Student: The target is coenzyme F420-0:L-glutamate ligase, with this sequence: MEVIPVRVAGDIVAGSRLDGIILGALAESRVELAGADVVVIAQKIVSKAEGRVVDLDSVKPSQRARKLALQLRKDPRIVELILQESKEVVKIQNGIIITETRHGLVCANSGVDQSNLAGRDSAVLLPKDPDASAKKLHALFLKKTGKDVAVIITDTFGRPFREGQVNVAIGVAGLRPIKSYIGKKDMFGRKLHVTEIAVADEIASAAELVMNKSDGVPVAIVRGLKFDKDDRASAKPLVRPKKNDLFRHPKKG

The starting minibinder is: GRGKRRVLTDAEFYELLYEVLKIFLQNARYAESIEEVREDFILALQFHFNEAEIARVLRELGVDLGNPTEDSLAKIRAFYRRLERAR

Predicted starting complex, target first:
């Protein structure tokens, strides 16, 4: 198994053709896509290409956002974007806001990331539909190269019970994101438990090992990994349904 | 069971106060008087400080929220600028 960093020079702006940029960067490194490669892409460059950068001076915070900003000690313009990008506020505690995004991701700040671009305060929002973004890139890589590669769009999330963040898959195309093992029967004919592995998240985490250590590396190729192809794949199975989530309290009545 | 909140050191107190005032004043940047934003200021303090700490903040600001003056908001802004410069 190899994890190949892909350096991307220059700015990614709205309308950038990520498939061409990534293929061009690979060509500069004398790397060609191979069948069954997994192309792992940081959400920020997907968001930038899809016009998800917001000038904070254009944001007029609601009264709710302004009051929450006092509690969170966050810029009220950022809090307004967090609320606009959320389907539901899941929890507010210790200055942290956890939301369910409109795409169904559960994360801090609805994935809204503040930045300063050319002296202007801005925010980068998550892609509206990271699975659709992954599917589009999957189809374009197949069309342009003839190679059937999987695509994972990744972001950095905290997780329960543990310190530190990991990269997880927020958008998936061409790869079944959860691998299930058939349980063997014991000597009494009883079924053993089925183990389910979030292989898309494992791939995203492995790719991170080469992406953040090298500034300007928003893409990695994971090569030589065996995975189940799935033309109807998405990241949705990786998100625990609300009723089954031990950390979300169901409403009474 | 609520655990007891530990006493802030002076350094921790002023760092928290700086952050609280920063967001309050950003919310209040177009306000011309404390009356326009009085409830927001009270909430900001209550979210982050206990009663004794609130009393300390108001004493150091020279602000009486029960009987505010035309310069109350100016006093808050001036205090924030002093904290900002000390960083």
């Amino acid at each position: 198994m190899e994890v190949i960093p892909v350096r991307v020079a220059g700015d990614i702006v709205a309308g950038s053709r990520l498939d061409g940029i990534i293929l061009g960067a690979l060509a500069e490194s004398r790397v060609e896509l191979a069948g069954a490669d997994v192309v792992v892409i940081a959400q920020k460059i997907v968001s930038k290409a899809e016009g998800r950068v917001v000038d904070l001076d254009s944001v007029k915070p609601s009264q709710r956002a302004r009051k929450l900003a006092l509690q969170l000690r966050k810029d009220p313009r950022i809090v307004e974007l967090i609320l606009q990008e959320s389907k539901e506020v899941v929890k507010i505690q210790n200055g942290i806001i956890i939301t369910e995004t409109r795409h169904g991701l559960v994360c801090a700040n609805s994935g809204v990331d503040q930045s300063n671009l050319a002296g202007r305060d801005s925010a980068v929002l998550l892609p509206k539909d990271p699975d659709a973004s992954a599917k589009k890139l999957h189809a374009l890589f197949l069309k342009k190269t003839g190679k059937d590669v999987a695509v994972i769009i990744t972001d950095t999330f905290g997780r329960p019970f543990r310190e530190g963040q990991v990269n997880v898959a927020i958008g998936v195309a061409g790869l079944r994101p959860i691998k299930s093992y058939i349980g063997k029967k014991d000597m009494f004919g009883r079924k053993l438990h089925v183990t389910e592995i979030a292989v898309a998240d494992e791939i995203a985490s492995a790719a991170e090992l080469v992406m953040n250590k090298s500034d300007g590396v928003p893409v990695a190729i994971v090569r030589g990994l065996k995975f189940d192809k799935d033309d109807r794949a998405s990241a949705k199975p990786l998100v625990r349904p609300k009723k089954n989530d031990l950390f979300r309290h169901p409403k009474k009545g | 069971g609520r655990g007891k909140r530990r006493v802030l050191t002076d350094a921790e107190f002023y760092e928290l106060l700086y952050e609280v005032l920063k967001i309050f004043l950003q919310n209040a940047r177009y306000a011309e008087s404390i009356e326009e934003v009085r409830e927001d200021f009270i909430l900001a303090l209550q979210f982050h400080f206990n009663e004794a700490e609130i009393a300390r903040v108001l004493r150091e600001l020279g602000v009486d929220l029960g009987n505010p003056t035309e310069d109350s908001l100016a006093k808050i802004r001036a205090f924030y600028r002093r904290l900002e410069r000390a960083r």

Tutor: Every structure and outcome here reflects how a prediction model sees the interface, not a laboratory measurement.

Student: The first round swaps the binder's glutamate 19 to phenylalanine. What happens?

Tutor: Glu19, on the binder's first helix, forms a salt bridge with the target's Arg73. The swap is computed to be strongly unfavorable, and the variant has no reliable placement on the target. Phenylalanine has no charge to offer the arginine, so the lost pairing is the likely cause.

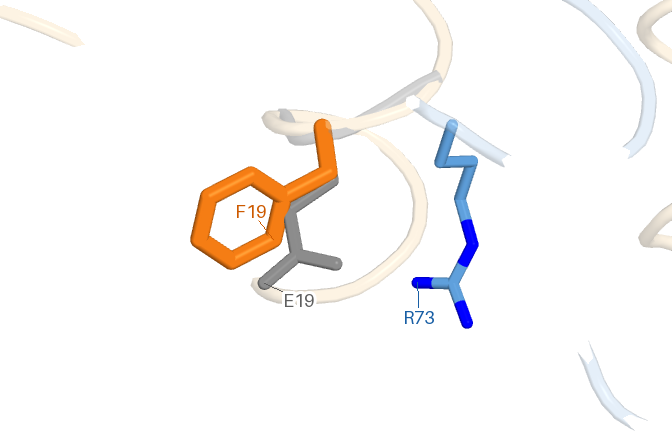
Glutamate 19 to phenylalanine, overlaid on the starting pose beside target Arg73, with the old side chain gray, the new one orange and the target blue. Only one of the repeated predictions is pictured each time, with dashes for its possible hydrogen bonds; the discussion ignores those that don't recur across predictions.

Student: What about phenylalanine 47 to asparagine?

Tutor: Phe47, on the binder's second helix, rests against the target's Leu70 and Gln71. The variant is a far poorer predicted binder than the start, with no trustworthy pose. A small polar amide probably cannot cover the leucine as a broad nonpolar ring does.

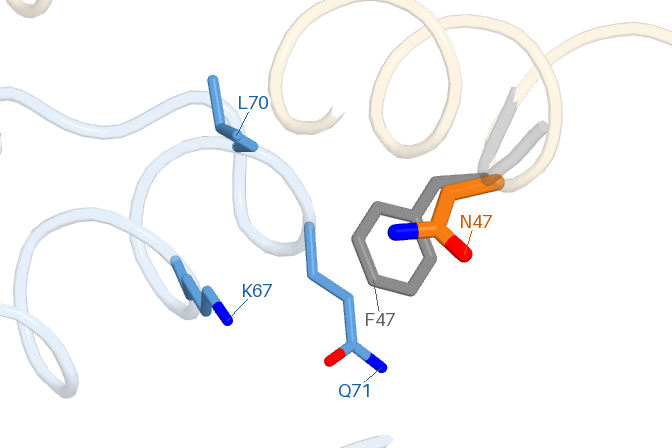
Phenylalanine 47 to asparagine, overlaid on the starting pose, with target Lys67, Leu70 and Gln71.

Student: And isoleucine 23 to glutamate?

Tutor: Ile23, on the first helix, nestles among the target's Ala69, Leu70, Arg73 and Lys74. This swap is computed to be very unfavorable and leaves the pose uncertain. Despite the positive residues nearby, the spot seems to suit nonpolar packing, and partly burying a carboxylate would strip it of water.

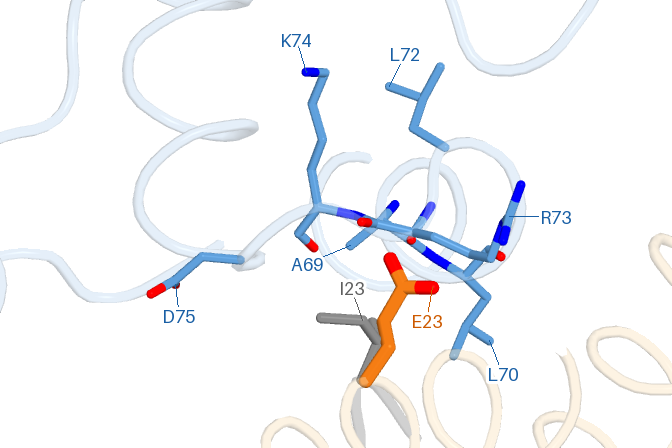
Isoleucine 23 to glutamate, overlaid on the starting pose, with target Ala69, Leu70, Arg73 and Lys74.

Student: How does glutamate 19 to lysine fare?

Tutor: This replaces the acid paired with the target's Arg73. The result is a much poorer predicted binder, without a dependable pose. Reversing the charge plausibly turns attraction into repulsion, and like phenylalanine, lysine cannot keep the salt bridge.

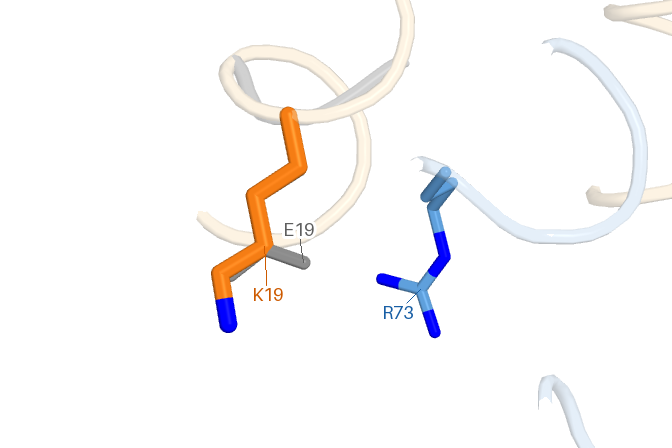
Glutamate 19 to lysine, overlaid on the starting pose, with target Arg73.

Student: What does alanine 44 to isoleucine do?

Tutor: Ala44, on the second helix, touches the target's Leu70. The swap is computed to be strongly unfavorable, and no convincing complex emerges. Isoleucine suits leucine chemically, but there may be room here for little more than a methyl group.

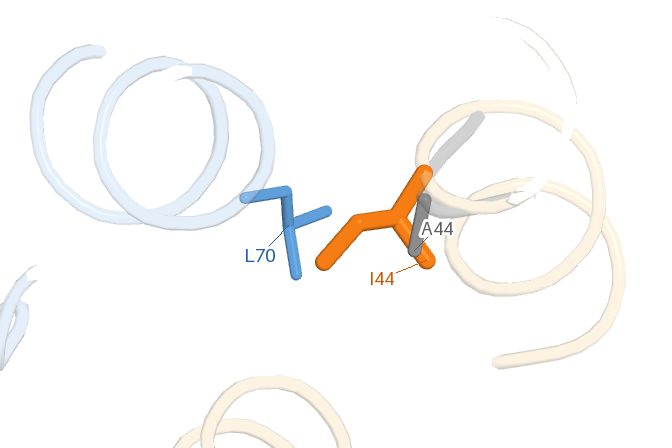
Alanine 44 to isoleucine, overlaid on the starting pose, with target Leu70.

Student: Next comes asparagine 27 to aspartate.

Tutor: Asn27, on the first helix, lies against the target's Arg66 and shares hydrogen bonds with it that involve the backbone of each. The variant is a far poorer predicted binder, and its placement is unclear. An acid near arginine sounds attractive, but the charge may sit badly so close to the target's backbone and nonpolar side chains.

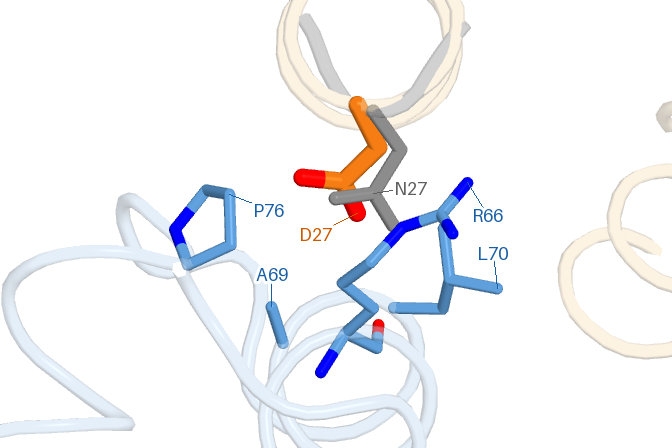
Asparagine 27 to aspartate, overlaid on the starting pose, with target Arg66, Ala69, Leu70 and Pro76.

Student: And asparagine 27 to phenylalanine?

Tutor: The same amide, hydrogen-bonded to the target's Arg66, gives way to a ring. That is computed to be highly unfavorable, again without a credible pose. The ring is probably too bulky for the space.

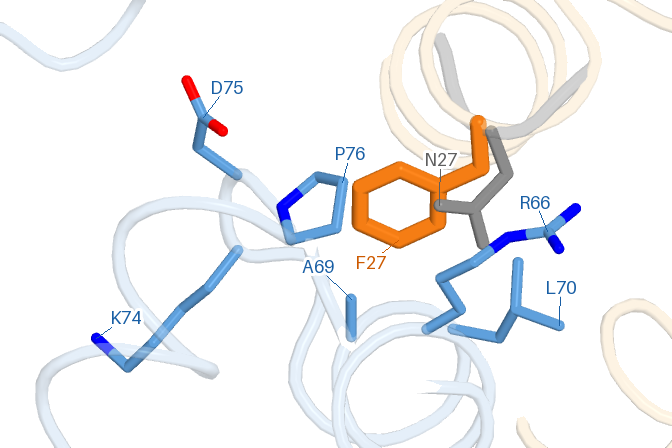
Asparagine 27 to phenylalanine, overlaid on the starting pose, with target Arg66, Ala69, Leu70 and Pro76.

Student: What happens with leucine 16 to histidine?

Tutor: Leu16, on the first helix, leans on the target's Arg73. Histidine makes a much poorer predicted binder whose position is unresolved. Arginine has a nonpolar stalk below its charged tip, and leucine may fit against it better than a polar ring can.

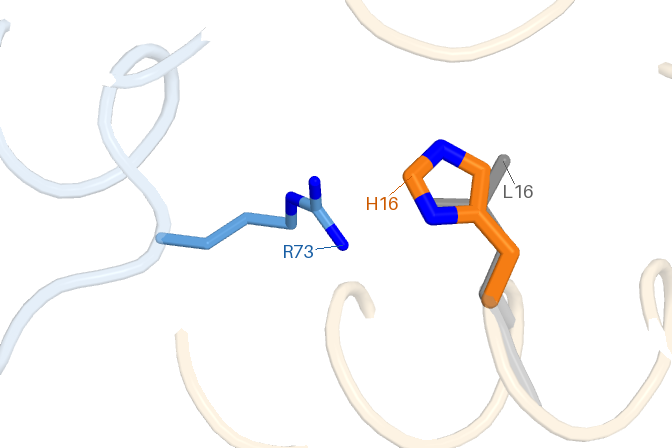
Leucine 16 to histidine, overlaid on the starting pose, with target Arg73.

Student: How about histidine 48 to glutamate?

Tutor: His48, on the second helix, hydrogen-bonds to the backbone of the target's Leu70 and touches its Arg73. The swap is computed to be strongly unfavorable, with no reliable pose. Glutamate may give up histidine's contacts without placing its charge where the arginine can use it.

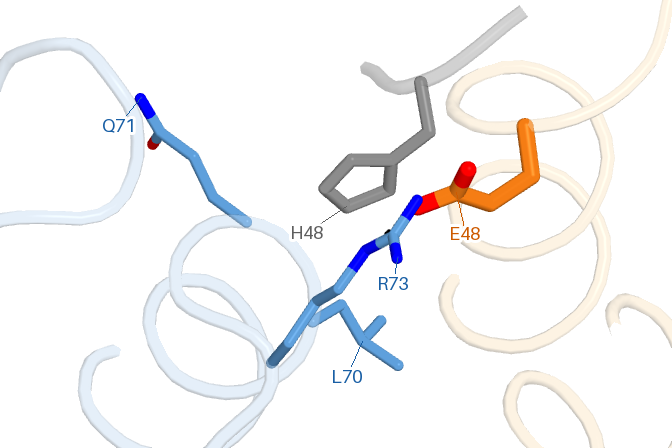
Histidine 48 to glutamate, with target Leu70, Gln71 and Arg73.

Student: And histidine 48 to glutamine?

Tutor: The same contacts with the target's Leu70 and Arg73 are at stake. This too is a far poorer predicted binder than the start, with an uncertain pose. Glutamine is neutral but as long as glutamate, which suggests that their shared shape fits poorly here.

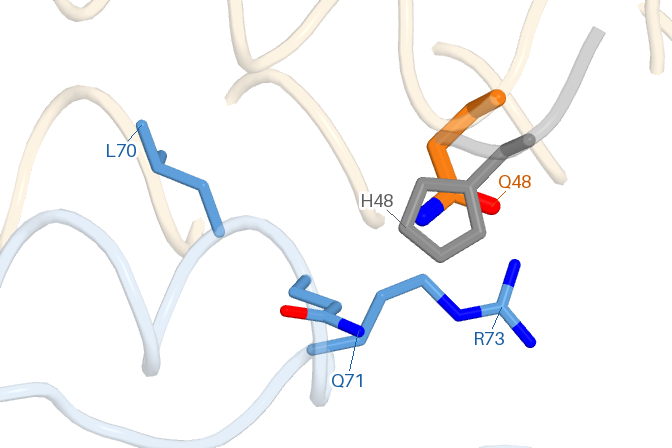
Histidine 48 to glutamine, with target Leu70, Gln71 and Arg73.

Student: What comes of leucine 16 to aspartate?

Tutor: Leu16 gives the target's Arg73 a nonpolar surface to lie against. The swap is computed to be very unfavorable, and no clear arrangement appears. Together with the histidine result, this suggests that the position needs nonpolar packing more than a complementary charge.

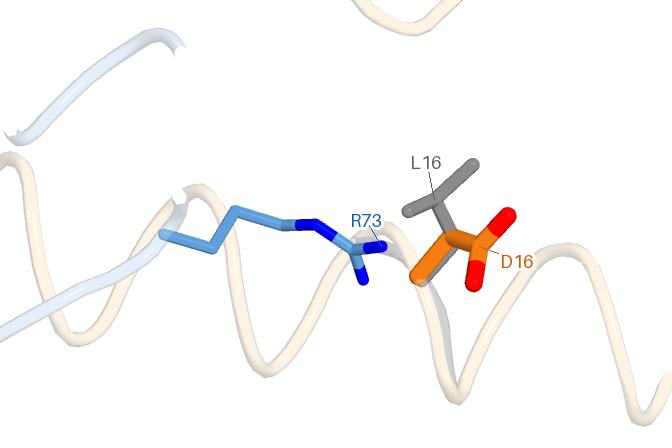
Leucine 16 to aspartate, overlaid on the starting pose, with target Arg73.

Student: What about isoleucine 23 to valine?

Tutor: In the start, still the best design so far, Ile23 contacts the target's Ala69, Leu70, Arg73 and Lys74. The variant is a better predicted binder, so Val23 is carried forward. It keeps those contacts except the one with Lys74. Valine is also branched and nonpolar but one carbon smaller, so it may fit more easily, though the contacts alone do not explain the gain.

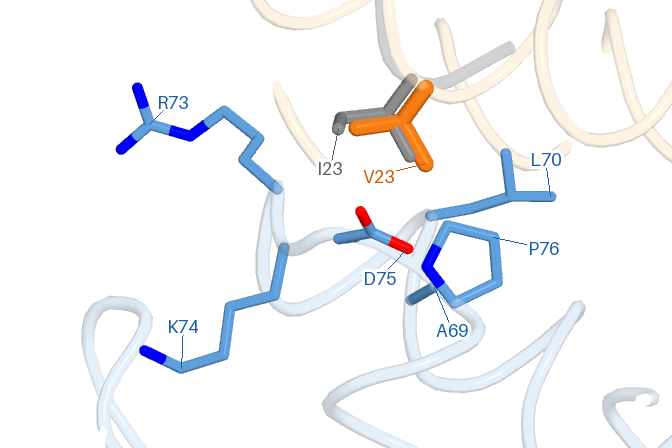
Isoleucine 23 to valine, with target Ala69, Leu70, Arg73 and Lys74.

Student: With Val23 in place, how does glutamate 19 to phenylalanine fare?

Tutor: Glu19 still pairs with the target's Arg73. Against the best design so far, the swap is computed to be strongly unfavorable, and the pose is again unreliable. The salt bridge appears to matter with either side chain at binder position 23.

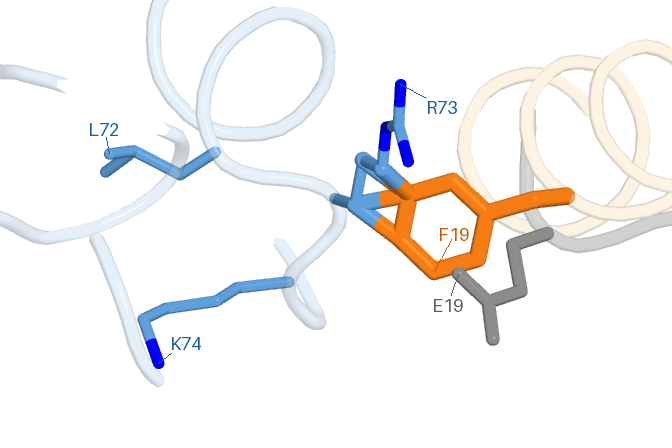
Glutamate 19 to phenylalanine, with target Leu72, Arg73 and Lys74.

Student: The next round swaps histidine 48 to aspartate.

Tutor: His48 still bonds to the backbone of the target's Leu70 and rests on its Arg73. The variant is a far better predicted binder and becomes the best design so far, carrying Val23 and Asp48. The aspartate loses the backbone bond but stays against Arg73 and forms a salt bridge with it.

Elsewhere, the binder's Val23 and Gln26 gain packing with the target's Lys74 and Asp75, respectively. Binder Asn27 gains a backbone hydrogen bond to target Arg66, while binder Ala44 loses touch with target Leu70. Aspartate's shorter reach probably puts the charge where glutamate could not, although glutamate appears only alongside Ile23, so length is not the only difference.

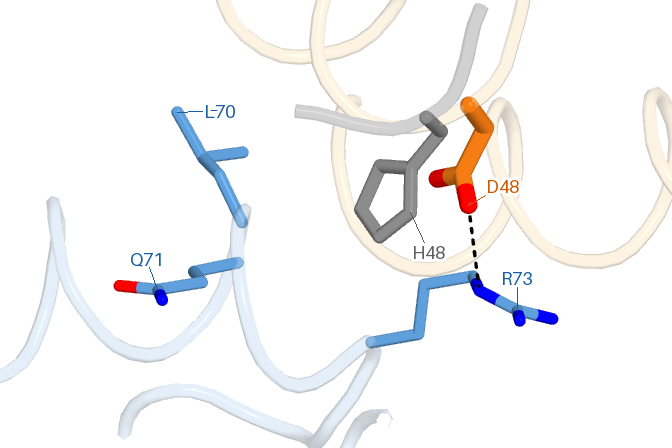
Histidine 48 to aspartate, with target Leu70, Gln71 and Arg73.

Student: And asparagine 27 to valine?

Tutor: At this point Asn27 hydrogen-bonds with the target's Arg66 and touches both it and Leu70. The swap is computed to be favorable, and Val27 joins the best design so far. Valine lacks those hydrogen bonds but sits against the target's Arg66, Leu70 and Pro76.

Other contacts go too: binder Tyr30 leaves target Arg77, binder Glu36 loses a hydrogen bond to target Gln63, and binder Asp40 loses its salt bridge to target Arg66. Compact nonpolar packing seems to outweigh these losses. That would fit the results for charged aspartate and bulky phenylalanine, though those swaps are on the starting design.

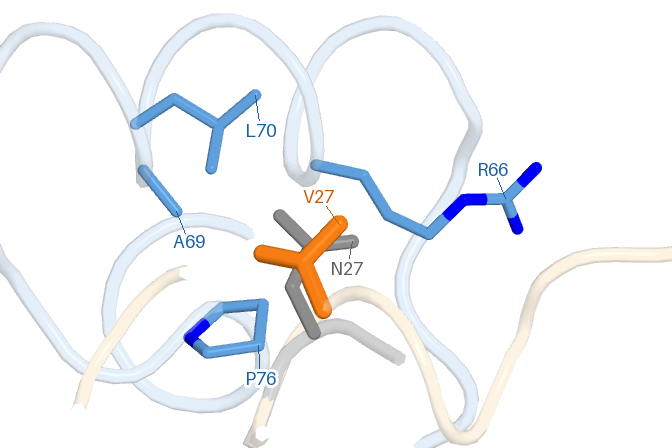
Asparagine 27 to valine, with target Arg66, Ala69, Leu70 and Pro76.

Student: What does glutamate 36 to tyrosine do?

Tutor: Glu36, on the second helix, forms a salt bridge with the target's Arg66. The variant is a much poorer predicted binder with no dependable pose, so glutamate stays. With the binder's Asp40 no longer paired to that arginine, the swap likely removes its remaining acidic partner.

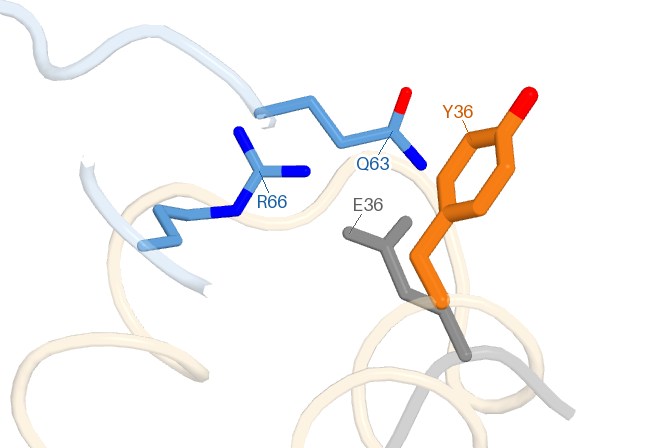
Glutamate 36 to tyrosine, with target Gln63 and Arg66.

Student: Which design is best overall?

Tutor: The one combining isoleucine 23 to valine, histidine 48 to aspartate and asparagine 27 to valine. It is a far better predicted binder than the start, and its interface is modelled with confidence. Its sequence is: GRGKRRVLTDAEFYELLYEVLKVFLQVARYAESIEEVREDFILALQFDFNEAEIARVLRELGVDLGNPTEDSLAKIRAFYRRLERAR

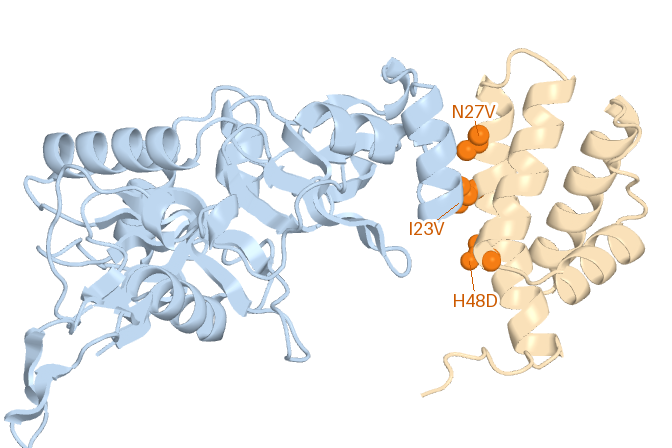
The whole final complex, with the target pale blue, the binder pale orange and the side chains that differ from the start as orange spheres.

Student: So what does this target want from a binder?

Tutor: The predictions favor close nonpolar packing around the target's Leu70, bordered by acids that meet its positive side chains. On the binder, that means compact valines at 23 and 27, a phenylalanine ring at 47, a small alanine at 44, and leucine at 16 against target Arg73.

The binder's Glu19 and Asp48 both pair with target Arg73, and its Glu36 pairs with target Arg66. Binder Asp40 bridges to target Lys67, and the binder's Gln26, Tyr30 and Leu43 add packing, though no round tests those positions.

The predictions argue against replacing the acids at binder positions 19 and 36, putting polar side chains at 16 or 47, and adding bulk such as phenylalanine at 27 or isoleucine at 44. They also disfavor acids at 16, 23 and 27, and the longer glutamate or glutamine at 48. Even on this positive surface, a negative charge is expected to help only where its position and reach suit a partner.